A Helical Minibinder for a DsrE Family Protein

An arginine stands on a helix of the target, a DsrE family protein from the Terrabacteria group, placing a positive charge beside a stretch of nonpolar side chains. The binder is a three-helix miniprotein of 64 residues. Every structure and every conclusion about binding here comes from computational prediction, not measurement.

Target sequence: MKLLVHSATGPENPTRAALALLVARTAADEGHDVRVFFAGDAVHLVREATATAVNGLGTGNVAEHMAALRGAGVTLHLSGMSSKARGIEGGDGTELCPPAKLIELAAWADTTLTSERMRLSPPPQGLGQASLQPRRRLVSPDRCSLDPA

Starting binder sequence: QKSALLRIFISVLKRMQKRKEEGLFSDEQVEEMFDEFEEMFEDFLDDEDLKIMREAFEKFFKKN

The binder's first two helices lie across the target's helix from Arg16 to Glu30, reaching a strand around Leu113 and a loop from Leu57 to Gly60. Each trial edits the template, meaning the best design so far, and is compared with it.

Trial 1 makes Q1K, Q29A, D35E and F41D, a large predicted regression. No reliable binding arrangement emerges. In the template, binder Gln1 meets target Asp110, binder Gln29 meets target Leu57, and binder Phe41, in helix 2, rests on target Val23 and Leu113. Burying a carboxylate against that nonpolar pair is the likeliest cost, though no edit is isolated.

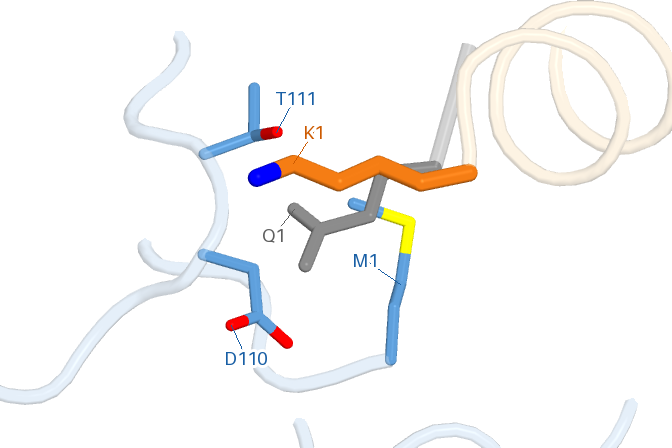
Q1K near target Met1, Asp110 and Thr111, with the variant laid onto the template's pose (old side chain gray, new orange, target residues blue). Dashes in these pictures mark polar contacts in a single prediction; the discussion ignores those that don't recur across predictions.

Trial 2, with I8M, E39N and M40V, is predicted to reduce affinity greatly. Again the binder cannot be placed with confidence. The edits replace binder Ile8, which lies against target Ala27 and His32, and remove binder Glu39's salt bridges to target Arg16 and Arg117. Valine may also be too short to stand in for binder Met40 against target Ala20, Leu113 and Ser115.

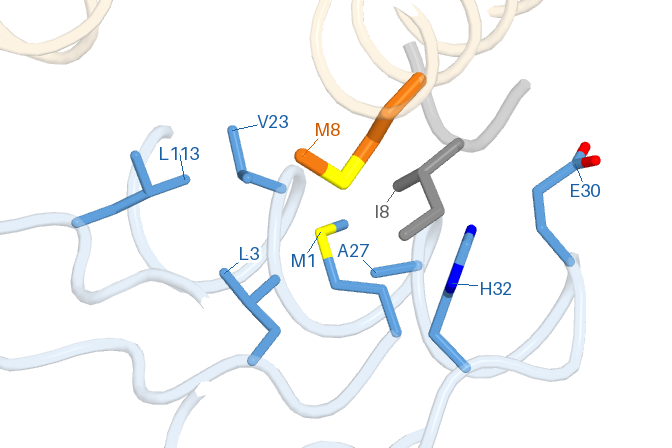
I8M among target Val23, Ala27, Glu30 and His32.

Carrying Q1N, R19Y and F37L, the design in trial 3 is predicted to bind more strongly. Binder Arg19, in helix 1, touches target Gly60 but sits near the like charge of target Arg25. Tyrosine removes that repulsion and spreads over target Leu22, Gly58, Thr59, Gly60 and His65. A flat ring suits the exposed backbone of a glycine-rich loop, so this edit plausibly leads the gain. Binder Leu37 keeps the contact with target Leu19, while binder Asn1 leaves target Asp110 and grazes Met1. All three edits enter the template.

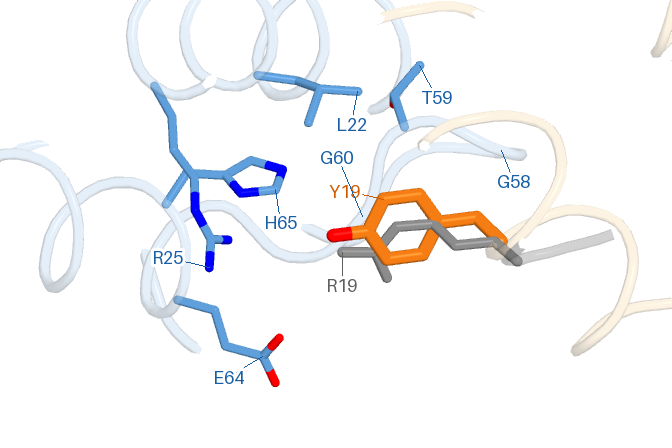
R19Y beside target Leu22, Arg25, Gly58 to Gly60 and His65.

Trial 4 makes N1Q, R15Q and E36K, and the prediction is a regression. Binder Arg15, in helix 1, hydrogen-bonds to target Thr26 and forms a salt bridge with Asp29; glutamine keeps only a contact with target Leu22. In helix 2, binder Lys36 faces target Arg16 with like charge where glutamate formed a salt bridge. Either electrostatic change could be responsible.

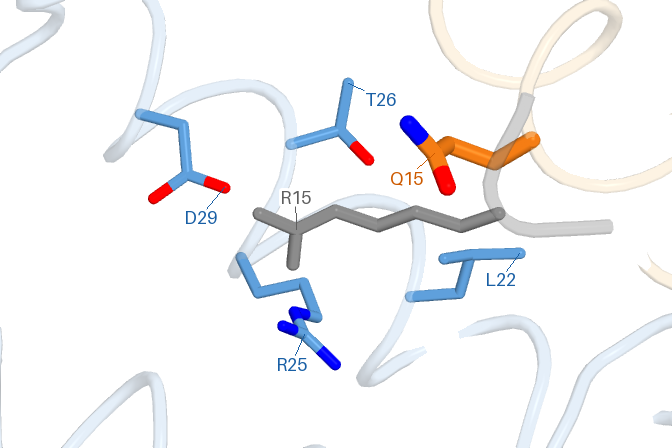
R15Q near target Leu22, Arg25, Thr26 and Asp29.

In trial 5, M16W, F25I, E32P and E36R sharply lower the expected affinity. No dependable complex is modelled. Tryptophan may crowd the space where binder Met16 skims target Leu19 and Leu22, and binder Phe25 gives up its ring against target Leu57 and Gly58. Proline may disrupt helix 2, and binder Arg36 would confront target Arg16. These risks cannot be separated.

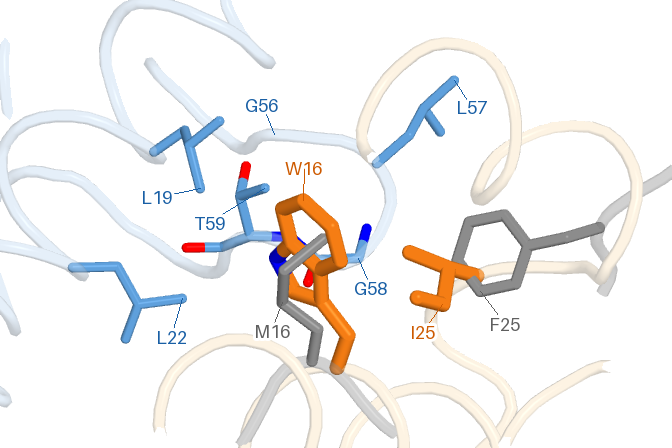
M16W and F25I near target Leu19, Leu22 and Gly56 to Thr59, with the variant laid onto the template's pose.

With Q29V and E39P, trial 6 gives a weaker predicted binder. Binder Val29 only brushes target Leu57, and binder Pro39 loses the salt bridge to target Arg16. The binder shifts, and its Tyr19 leaves target His65. Proline lacks the backbone NH that a helix needs for hydrogen bonding, so distortion may add to the loss.

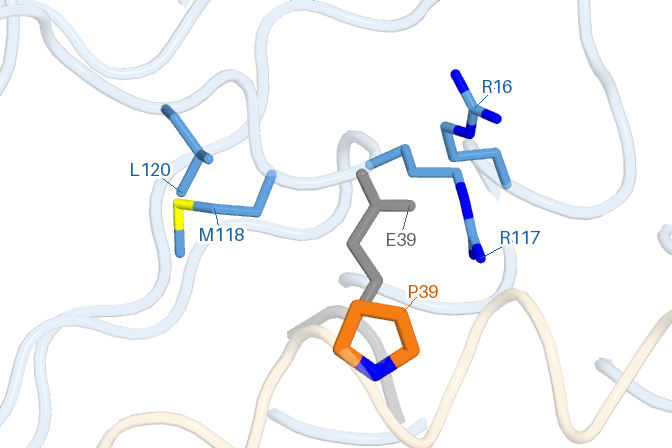
E39P near target Arg16 and Arg117.

Trial 7, I8N with F41V, is modelled as a step back. Binder Asn8 keeps target Ala27 but loses His32, and binder Val41 no longer reaches target Val23 or Leu113. Both edits withdraw nonpolar surface from the interface, a reasonable explanation for the decline.

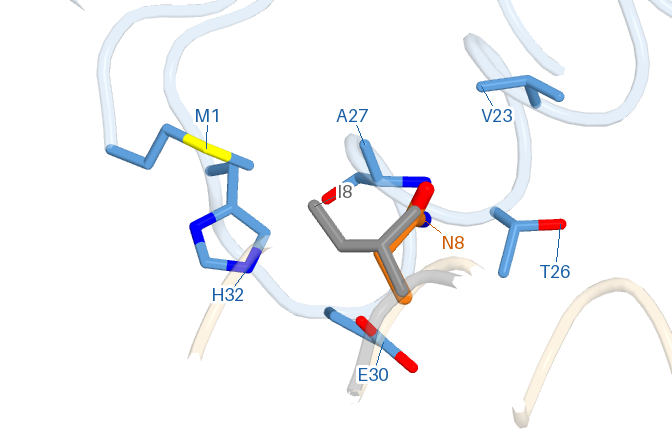
I8N near target Ala27, Glu30 and His32.

Trial 8 combines K20R, Q29Y, M40F and F41Y, which are predicted to reduce affinity. Binder Phe40 gains target Ser115 but loses Leu19 and Val23, both reached by the flexible methionine. Binder Tyr41 loses target Leu113 and scarcely meets Val23, perhaps because its hydroxyl suits this greasy patch poorly. Binder Tyr29 retains target Leu57, and binder Arg20 finds no lasting partner.

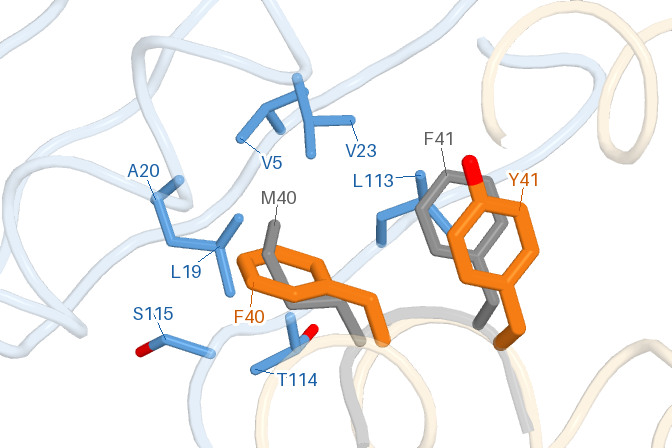
M40F and F41Y near target Leu19, Ala20, Val23 and Leu113, with the old binder laid onto the new pose.

Carrying L5N and F44D, the design in trial 9 is expected to bind far more weakly. Binder Leu5 covers target Met1 and Thr111, while binder Phe44, in the loop after helix 2, covers target Thr111, Thr112 and Leu113. Each replacement retains only Thr111. Small polar groups probably cannot shield this strand as the larger hydrophobic ones do.

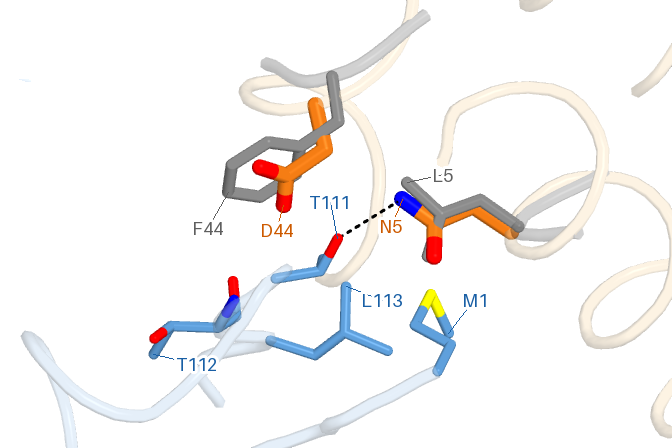
F44D and L5N beside target Met1 and Thr111 to Leu113.

Trial 10 pairs R15D with F41Y, a severe predicted regression. The model settles on no trustworthy pose. Aspartate at binder position 15 would put a negative charge by target Asp29, the former salt-bridge partner. F41Y also appeared in the milder decline of trial 8, which suggests, without proving, that the charge reversal adds substantial harm.

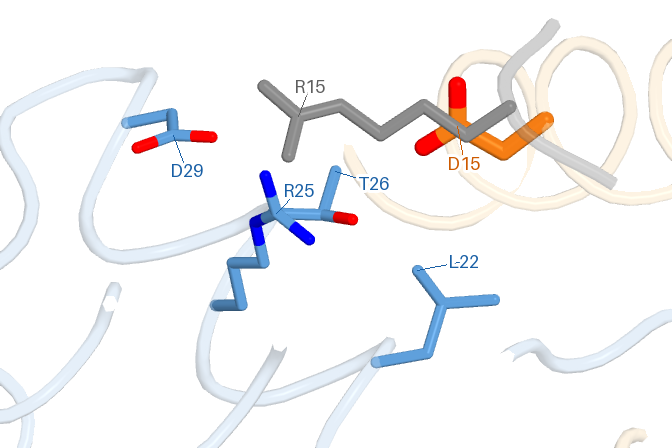
R15D near target Arg25, Thr26 and Asp29.

In trial 11, R15K and E36M are about neutral for predicted affinity. Binder Lys15 loses the hydrogen bond to target Thr26 but keeps the salt bridge with Asp29 and is no longer close to the charge of target Arg25. Binder Met36 trades its salt bridge for packing against target Thr15 and Arg16. Positive charge at position 15 seems to matter more than arginine itself. The template stays.

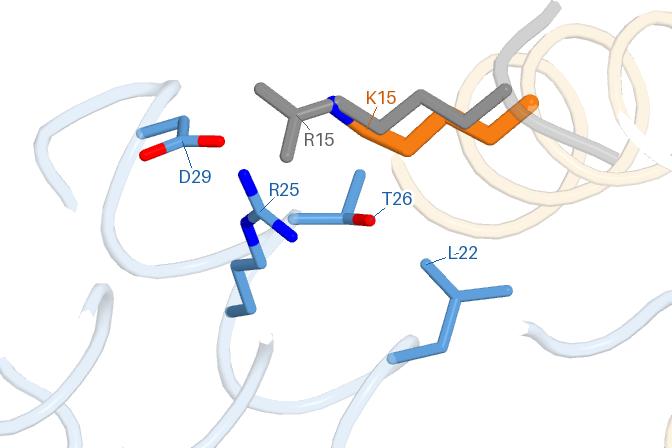
R15K near target Leu22, Thr26 and Asp29.

With L5E, I8V and M40Q, trial 12 yields a much weaker predicted binder. Binder Glu5 gains a hydrogen bond to target Thr111, but binder Val8 loses target His32. Binder Gln40 meets target Leu19 and Ser115 while abandoning Ala20, Val23, Leu113 and Thr114. The new hydrogen bond apparently cannot repay the lost hydrophobic burial.

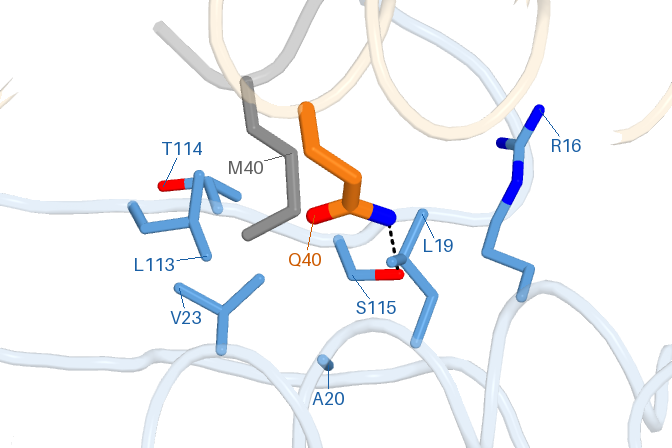
M40Q among target Leu19, Ala20, Val23 and Leu113 to Ser115.

Trial 13 makes L5A, E36N and L37M, and falls below the template in the prediction. Binder Ala5 is too short to reach target Met1 and Thr111. Binder Asn36 still touches target Arg16, without a salt bridge, and binder Met37 still meets target Leu19. Since trial 11 tolerates losing that bridge, the shortened position 5 is a reasonable suspect, although binder Tyr19 also slips off target His65.

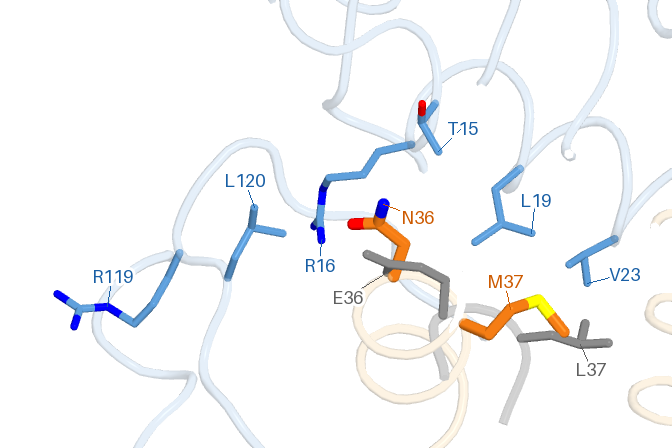
E36N and L37M near target Thr15, Arg16 and Leu19.

Trial 14 brings M33A and E42K, predicted to enhance affinity. In helix 2, binder Met33 presses against target Leu57 and Gly58, whereas alanine lightly touches target Thr15, Leu19, Leu57 and Thr59. Binder position 42 has no steady partner before or after. The contacts do not explain the gain, though a small, helix-favoring residue may ease the fit. Both edits are carried forward.

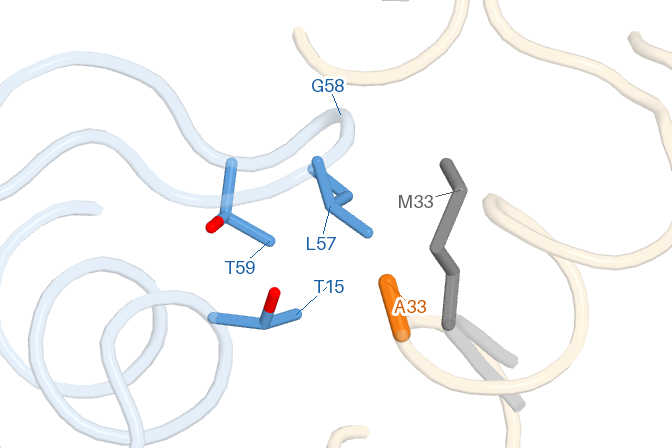
M33A near target Thr15 and Leu57 to Thr59.

Carrying I8F and E36W, the design in trial 15 is predicted to bind about as well as the template. Binder Phe8 gives up target His32 but adds Met1, Leu3, Val23 and Thr26. Binder Trp36 lies against target Arg16 without a salt bridge. Elsewhere, binder Val12 loses target Leu22 and binder Gln29 loses target Leu57, so gains and losses may cancel. Neither edit is kept.

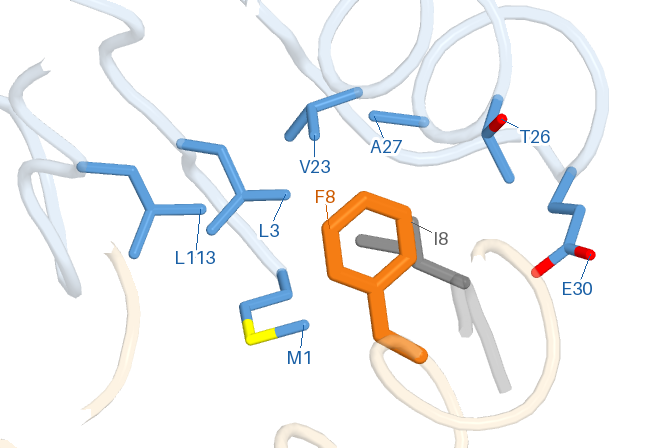
I8F among target Met1, Leu3, Val23, Thr26 and Ala27.

Trial 16 makes A4I, K20A, F25L and K51A, a predicted improvement. Binder Ile4 offers a larger nonpolar group to target Met1. Binder Leu25, in the loop after helix 1, keeps target Leu57 but releases Gly58, which binder Ala20 now grazes. Binder position 51, in helix 3, remains without a stable target contact. These modest changes do not identify a cause. All four edits join the template.

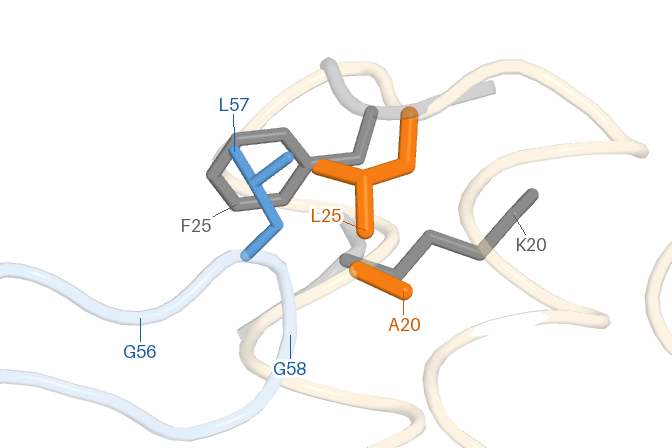
F25L and K20A beside target Gly56, Leu57 and Gly58.

The best design overall carries Q1N, A4I, R19Y, K20A, F25L, M33A, F37L, E42K and K51A. It is predicted to bind far better than the start, with a confidently modelled interface.

Final binder sequence: NKSILLRIFISVLKRMQKYAEEGLLSDEQVEEAFDELEEMFKDFLDDEDLAIMREAFEKFFKKN

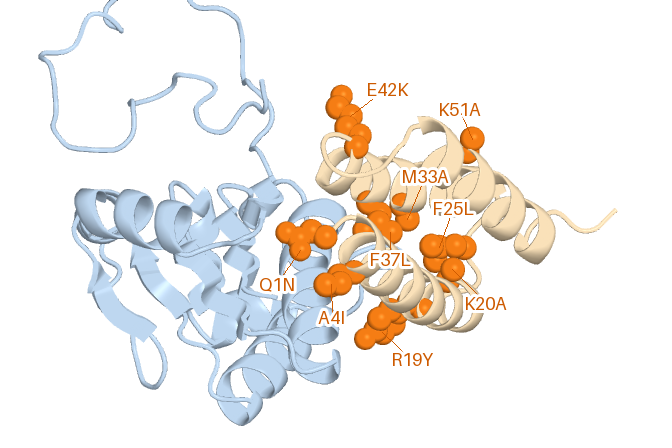
The final complex, with the target pale blue, the binder pale orange and the side chains that differ from the start as orange spheres.

The predictions favor a hydrophobic center over target Leu19, Ala20, Val23 and Leu113, supplied by binder Leu37, Met40 and Phe41. Binder Leu5 and Phe44 extend it along the target's strand, binder Val12 covers the target's helix, and position 8 accepts isoleucine or apparently phenylalanine. Designs that shrink or polarize positions 5, 8, 40, 41 or 44 fare worse, although such edits always come in combination.

Around that center, the predictions favor a positive side chain at binder position 15 for target Asp29, tyrosine at 19 against the glycine-rich loop, and leucine at 25 and alanine at 33 near target Leu57. Binder Ser11 keeps its hydrogen bond to target Glu30. Facing target Arg16, binder position 36 appears to accept glutamate or a large uncharged residue, with Glu39 best retained nearby. The changes to avoid are positive charge at 36, negative charge at 15 or in the hydrophobic center, and proline in helix 2.